Biochemist: A loop proline on the target, chloroplast ribosomal protein uL16c from Barbarea verna, sits right against our starting nanobody.

The target sequence is: MLSPKRTRFRKQHRGRLKGISSRGNRICFGRYALQTLEPAWITSRQIEAGRRAMTRNVRRGGKIWVRIFPDKPVTVRPAETRMGSGKGSPEYWVAVVKPGKILYEMGGVPENIARKAISIAASKMPIKTQFIISE

The starting binder is: QVQLQESGGGLVQPGGSLRLSCAASGSIAGIDFVGWYRQAPGKQREPVAISNSRGGTIYAEPVKGRFTISRDNAQNKVYLQMNSLKPEDTAVYYCWLFDSRTAENSWGQGTQVTVSS

Computed backbone of the complex, before any changes:
């Protein structure tokens, strides 16, 4: 009987969240990034809105990396309307972020294009953020 | 509920320095985030510098290299060393705590910093 490969699965789990970690505070892929300055729950809709804003404003040759994943379900259960069967389904999904978290990265475009695209993505976020440049 | 009191604000010339202090009424050692916000006239309150419980720091880009946050868990104090001050640093500076377990913010009353010749 083969033994389980728990260590490999645990490493694959962390690799599945590539670029998102408790220390995802540094630019890893691109030249430019959007960084949080406040803690928050960021919804999947907000993440997608930011991604779309950047995609619409990046030109050919530009690349976008999304550094967060909304892996936390949020459920809302009406207090008086459930007949005691089952739990409520997730209403939406969120990414839990801490100050300093990189939300998005962008590369392959001039700084003025990146700054404009990232500023629009920032406007979709529920918290204060800042534009940063890779050292 | 932790009470926060800022001190060390005042009038300073451009290029000068100030050190802000924030005294907490209770332990800050277990608090996930402590920091400083500022609010200039007619503007929204914005984060300036944040420190986590493990010594990590994050700074708003306009203050990087000029401001240094530190915390003294034994004395329950948070500091902001502000060097090379500019007129655009003029604001009310607020001490802030965030307990991520409860999602609660605690705010001080603010201290005025004015950078003017």
């Amino acid at each position: 009987m083969l033994s389980p490969k728990r260590t490999r699965f645990r490493k694959q789990h962390r690799g599945r969240l590539k670029g998102i970690s408790s220390r995802g505070n540094r630019i890893c892929f691109g030249r430019y990034a959007l960084q949080t300055l406040e803690p928050a729950w960021i919804t999947s809709r907000q993440i997608e809105a930011g991604r779309r804003a950047m995609t619409r404003n990046v030109r050919r040759g530009g690349k976008i990396w999304v550094r967060i994943f909304p892996d936390k379900p949020v459920t809302v259960r009406p207090a008086e309307t459930r007949m005691g069967s089952g739990k409520g389904s997730p209403e939406y999904w969120v990414a839990v972020v801490k100050p300093g978290k990189i939300l998005y990265e962008m590369g392959g475009v001039p700084e003025n294009i990146a700054r404009k695209a990232i500023s629009i993505a920032a406007s979709k976020m529920p918290i204060k953020t800042q534009f940063i440049i890779s050292e | 509920q932790v009470q926060l009191q800022e001190s060390g604000g005042g009038l300073v010339q451009p290029g000068g320095s100030l050190r802000l202090s924030c005294a907490a009424s209770g332990s800050i050692a277990g608090i996930d985030f402590v920091g400083w916000y500022r609010q200039a006239p007619g503007k929204q309150r914005e984060p300036v510098a944040i420190s986590n419980s493990r010594g990590g720091t994050i700074y708003a880009e306009p203050v990087k290299g000029r401001f240094t946050i530190s915390r003294d868990n034994a004395q329950n104090k948070v500091y902001l060393q502000m060097n090379s001050l500019k007129p655009e640093d003029t604001a009310v500076y607020y001490c802030w705590l965030f307990d991520s377990r409860t999602a609660e913010n605690s705010w001080g009353q603010g201290t005025q910093v004015t950078v003017s010749s």

How do they meet?

Structural biologist: Every structure and outcome here comes from computational prediction, with no assay behind it. Numbering each chain sequentially, rather than by an antibody scheme, that proline is Pro99. Binder Phe33, Ile50 and Ile58 gather around its loop, and Phe98 meets target Pro39. In the binder's framework, Tyr37 and Gln44 hydrogen-bond to target Glu38 and Lys128 respectively, and Pro47 lies against target Leu37 and Lys128. Binder Tyr59 and Glu61 make backbone hydrogen bonds to target Gln130. This is our first template, and a mutant replaces it only by ranking higher.

Biochemist: N52F changes a CDR2 asparagine with no steady target contact. Does the mutant retain less predicted affinity than the template?

Structural biologist: Yes, far less. It cannot be placed reliably on the target, and the contacts don't explain why this edit alone costs so much here.

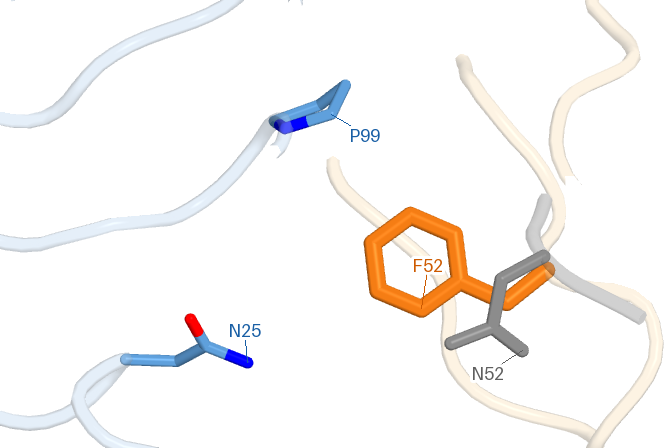
N52F laid onto the template's pose near target Asn25 and Pro99, with the old side chain gray, the new one orange and target residues blue. Dashes in these pictures mark polar contacts in a single prediction; the text counts only contacts that most of the models share.

Biochemist: Binder Ile50, in CDR2, rests on target Pro99. Would I50F be worth keeping?

Structural biologist: No, predicted binding declines sharply. No convincing arrangement emerges, perhaps because the space beside the proline is too tight for a ring at this position.

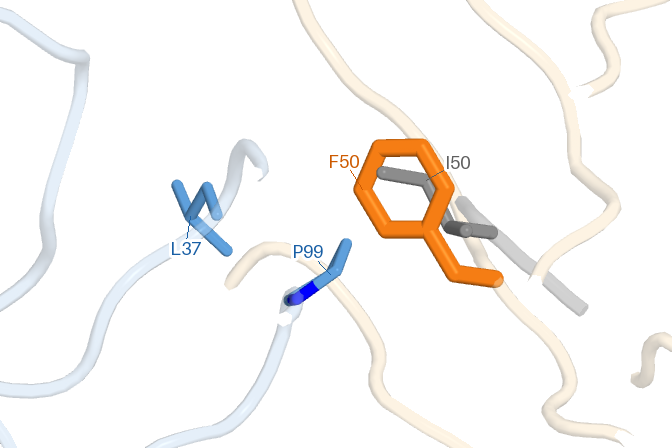
I50F with target Leu37 and Pro99.

Biochemist: In F33I+W96R, CDR1's Phe33 starts against target Lys98 and Pro99, while CDR3's Trp96 only grazes Pro39. Is this mutant expected to bind worse?

Structural biologist: Yes, worse, and its placement is uncertain. Losing aromatic surface near the prolines or adding a charge could be responsible, but the edits aren't separated.

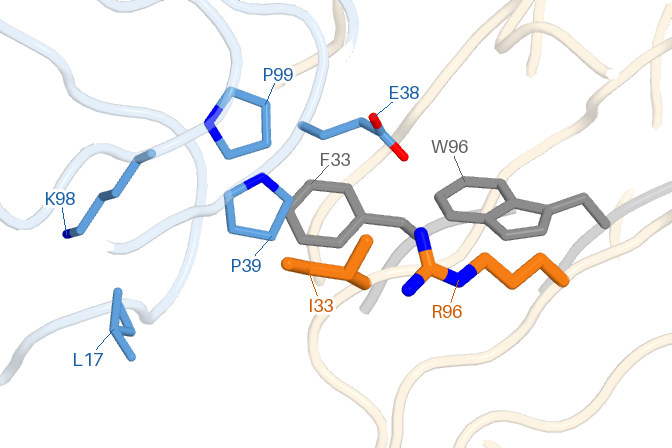
F33I+W96R with target Leu17, Glu38, Pro39, Lys98 and Pro99.

Biochemist: CDR2's Ile58 touches target Gln35 and Gly100, and CDR3's Ala103 has no regular partner. Does I58F+A103G weaken or strengthen the modelled association?

Structural biologist: It weakens it greatly, leaving no dependable pose. The ring might crowd the target, or glycine might loosen CDR3.

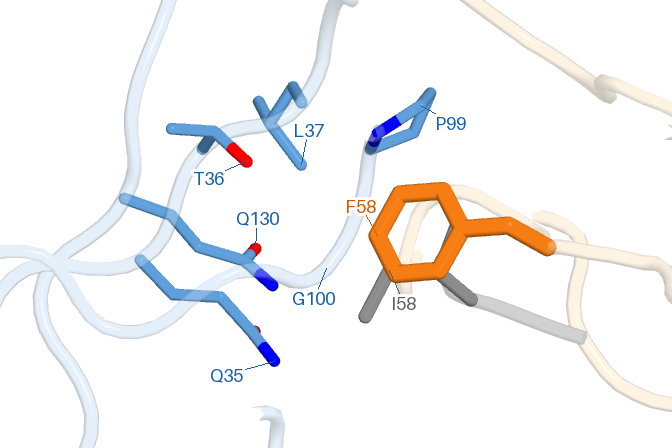
I58F with target Gln35, Thr36, Leu37, Pro99, Gly100 and Gln130.

Biochemist: F33Q+I50F alters Phe33 and Ile50, which share target Pro99. Suppose I claim that mutant and template are predicted to bind about equally. True or false?

Structural biologist: False; the mutant is predicted to bind worse, with its position unresolved. I50F is already unfavorable alone, so I can't assign glutamine a share of the loss.

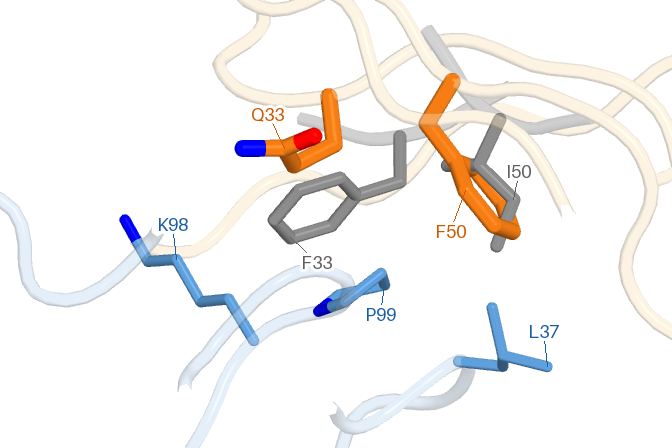
F33Q+I50F with target Leu37, Lys98 and Pro99.

Biochemist: I50D puts an acid where isoleucine meets target Pro99. Could that cost the binder some grip?

Structural biologist: Yes, the predicted grip loosens. There is no trustworthy pose to inspect, but a carboxylate would probably give up water beside a nonpolar ring that offers nothing in return.

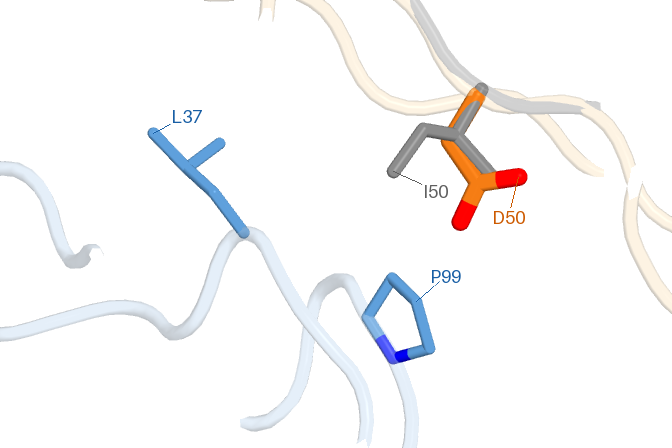
I50D laid onto the template's pose, with target Leu37 and Pro99.

Biochemist: F33G+I50V removes the ring covering target Lys98 and Pro99 and shortens the isoleucine beside that proline. Does it retain less computed affinity?

Structural biologist: Yes, much less, and it finds no clear seat. I suspect the missing ring, or glycine's flexibility, though this pair doesn't isolate either edit.

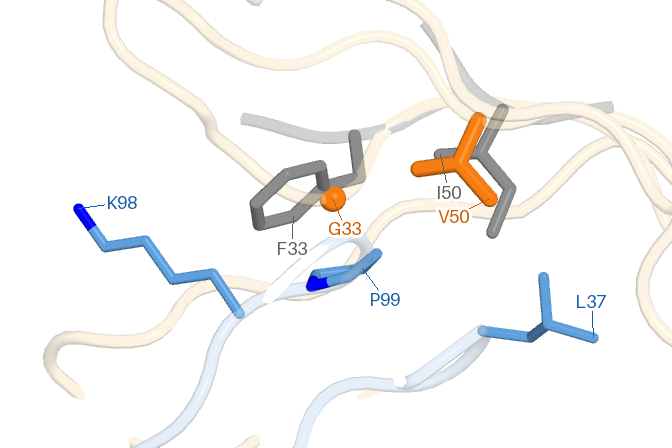
F33G+I50V with target Leu37, Lys98 and Pro99.

Biochemist: The template still has Ile50 against target Pro99. If I50Y were adopted, would it earn its place?

Structural biologist: No, predicted binding falls steeply, and the complex is poorly defined. Tyrosine and phenylalanine fare alike, which suggests that bulk is the difficulty.

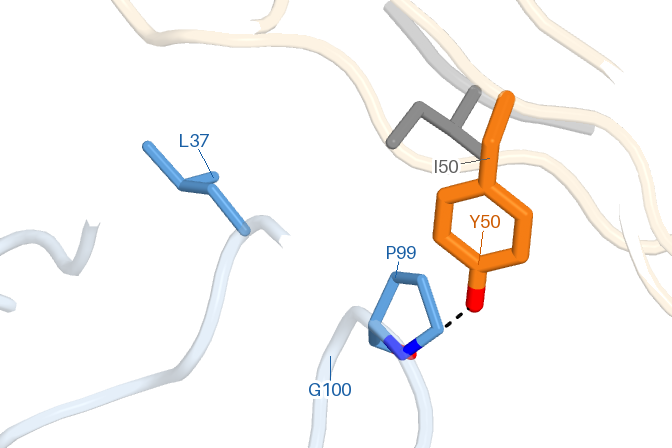
I50Y with target Leu37, Pro99 and Gly100.

Biochemist: I50V+I58L changes the isoleucine on target Pro99 and the one on Gln35 and Gly100. Is it going to bind worse in the prediction?

Structural biologist: No, better, so it becomes the template. Val50 keeps Pro99, while Leu58 gives up Gln35, keeps Gly100 and reaches target Leu37 and Pro99. Modestly reshaped aliphatic side chains seem to suit this nonpolar patch, though the credit belongs to the pair.

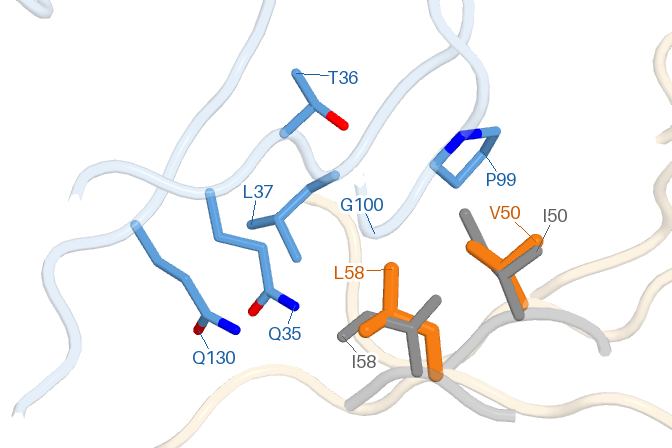
I50V+I58L with target Gln35, Thr36, Leu37, Pro99, Gly100 and Gln130.

Biochemist: Binder Phe98, in CDR3, leans on target Pro39. Does F98Y weaken or strengthen the predicted association?

Structural biologist: It strengthens it, and the edit joins the template. Tyr98 lies against the same proline. Its more electron-rich ring may suit proline's ring hydrogens, but no new contact accounts for the gain.

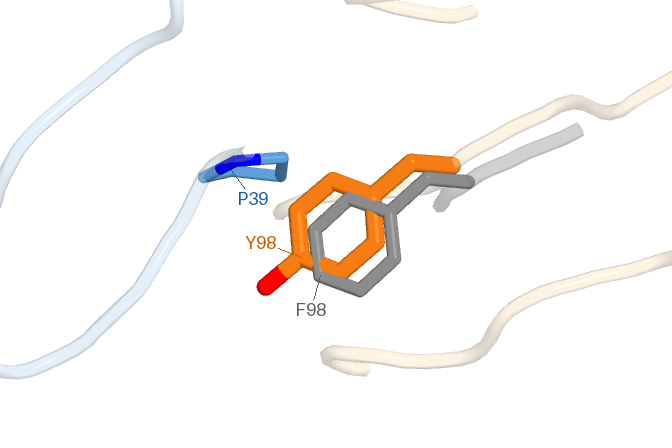
F98Y with target Pro39.

Biochemist: R54E+Y98V changes a CDR2 arginine with no lasting contact, along with that tyrosine on target Pro39. True or false: predicted binding stays about equal?

Structural biologist: False; it is far worse. Neither Glu54 nor Val98 holds on to the target. Valine is probably too short to reach Pro39, although the charge reversal could contribute.

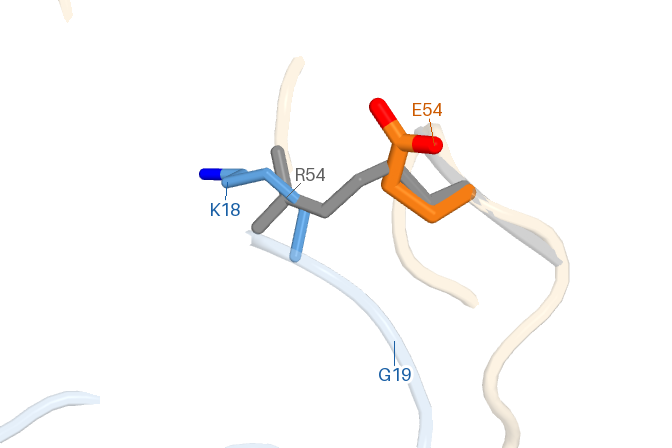
R54E with target Lys18 and Gly19, the template laid onto the mutant's pose.

Biochemist: Binder Leu58 touches target Leu37, Pro99 and Gly100, and its neighbor Tyr59 makes a backbone hydrogen bond to Gln130. Could L58D+Y59W cost some grip?

Structural biologist: Yes, the modelled grip loosens drastically, with no settled pose. Aspartate would bring charge into a nonpolar patch, a plausible cause, but the larger tryptophan may also disturb the fit.

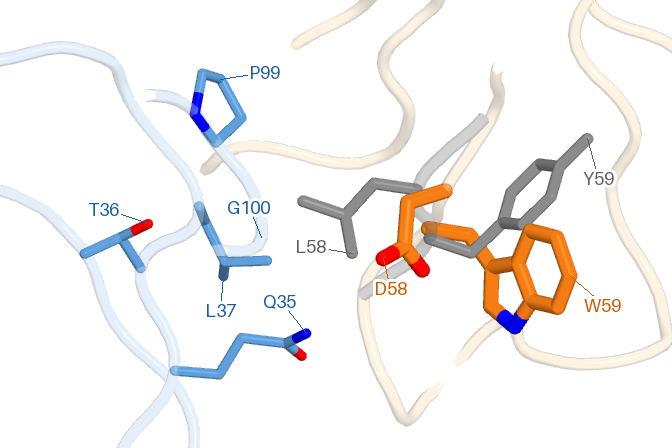
L58D+Y59W laid onto the template's pose, with target Gln35, Thr36, Leu37, Pro99 and Gly100.

Biochemist: In the template's CDR2, Asn52 now just brushes target Arg23, and Ser53 has no consistent contact. Does N52F+S53R retain less predicted affinity?

Structural biologist: No, it holds more, and both edits enter the template. Phe52 settles on target Pro99, which Val50 no longer touches, and binder Phe33 gains target Pro39. Arg53 finds no steady partner. The new ring may cover the proline better, yet N52F alone does very poorly in the starting design. Any benefit apparently depends on Arg53, the edits adopted earlier, or both.

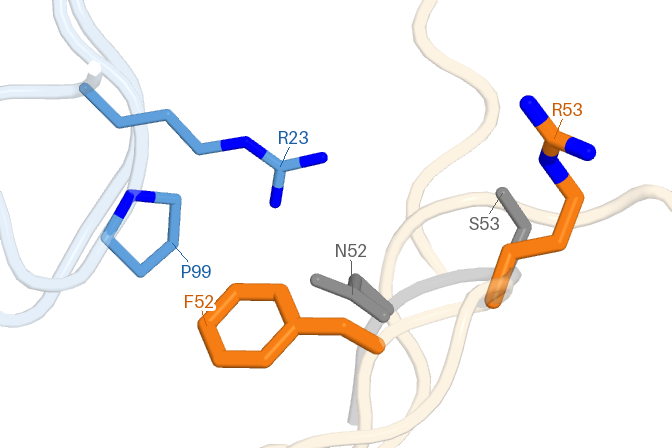
N52F+S53R with target Arg23 and Pro99.

Biochemist: Y98A trims the tyrosine on target Pro39 to a methyl group. Would that be worth keeping?

Structural biologist: No, computed binding declines a great deal. Ala98 makes no stable contact. Because this edit comes alone, it is more direct evidence that the ring against Pro39 matters.

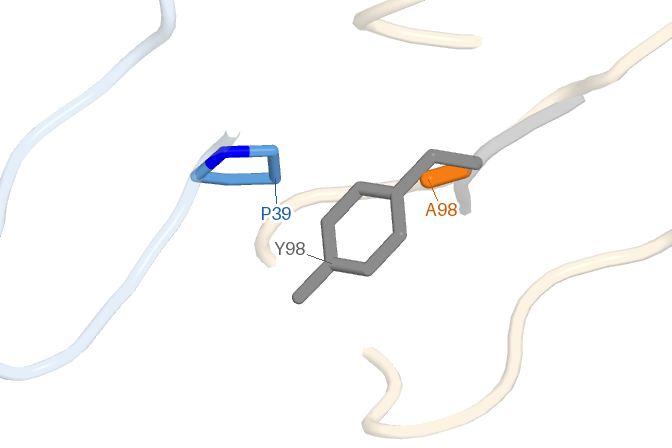
Y98A with target Pro39.

Biochemist: F52N+L58E replaces the ring on target Pro99 and the leucine on Leu37, Pro99 and Gly100. Is it expected to bind worse?

Structural biologist: Yes, far worse, and the binder sits differently. Asn52 hydrogen-bonds to the backbone of target Val74 and touches that residue and Tyr92. Glu58 lies against target Lys72 and Val74, forming a salt bridge with the lysine. These contacts apparently don't repay the loss of nonpolar packing around Pro99, so the template stays.

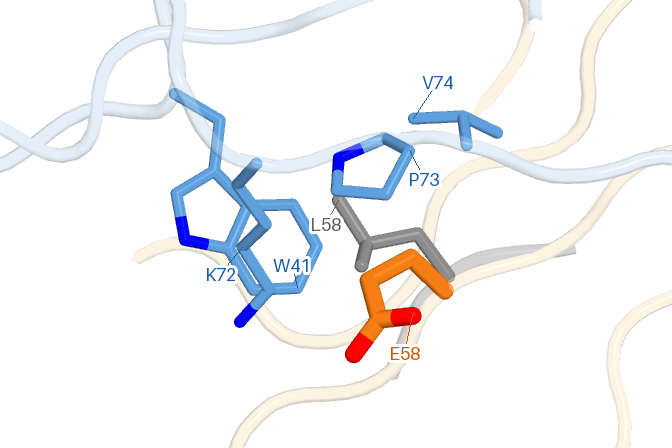
L58E with target Trp41, Lys72, Pro73 and Val74, the template laid onto the mutant's pose.

Biochemist: Which design is best overall?

Structural biologist: The one carrying I50V+N52F+S53R+I58L+F98Y. It is predicted to bind far better than the start, with a confidently modelled interface.

Its sequence is: QVQLQESGGGLVQPGGSLRLSCAASGSIAGIDFVGWYRQAPGKQREPVAVSFRRGGTLYAEPVKGRFTISRDNAQNKVYLQMNSLKPEDTAVYYCWLYDSRTAENSWGQGTQVTVSS

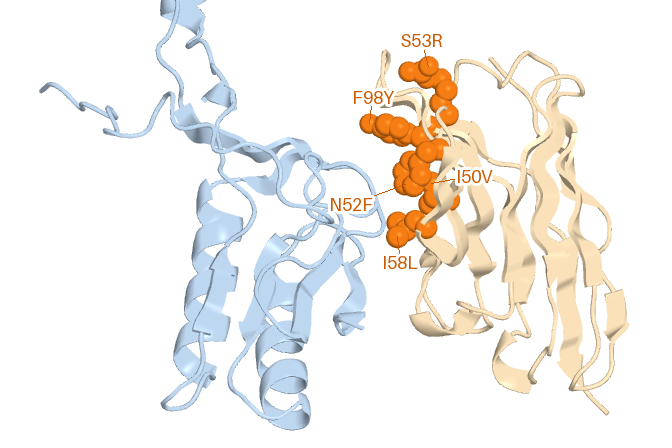
The whole final complex, with the target pale blue, the binder pale orange and side chains that differ from the start as orange spheres.

Biochemist: So what does this target want from a binder?

Structural biologist: The predictions favor nonpolar cover for target Pro39 and Pro99. Binder Trp96 and Tyr98 meet Pro39, Phe52 meets Pro99, and Phe33 spans both. Position 98 does best with an aromatic ring, tyrosine ahead of phenylalanine, whereas Phe52 is favored only in the company of the other adopted edits. Positions 50 and 58 favor modest aliphatic side chains, with valine and leucine the best pair tried.

Around that center, binder Pro47 rests on target Leu37, Glu38 and Lys128. Hydrogen bonds persist from binder Tyr37 to Glu38, from Gln44 to Lys128, and through the backbone from Tyr59 and Glu61 to Gln130, though none is tested separately.

The predictions argue against rings or an acid at 50 and small side chains at 98. Less certainly, since those edits come in pairs, they also disfavor a ring or an acid at 58 and the loss of Phe33.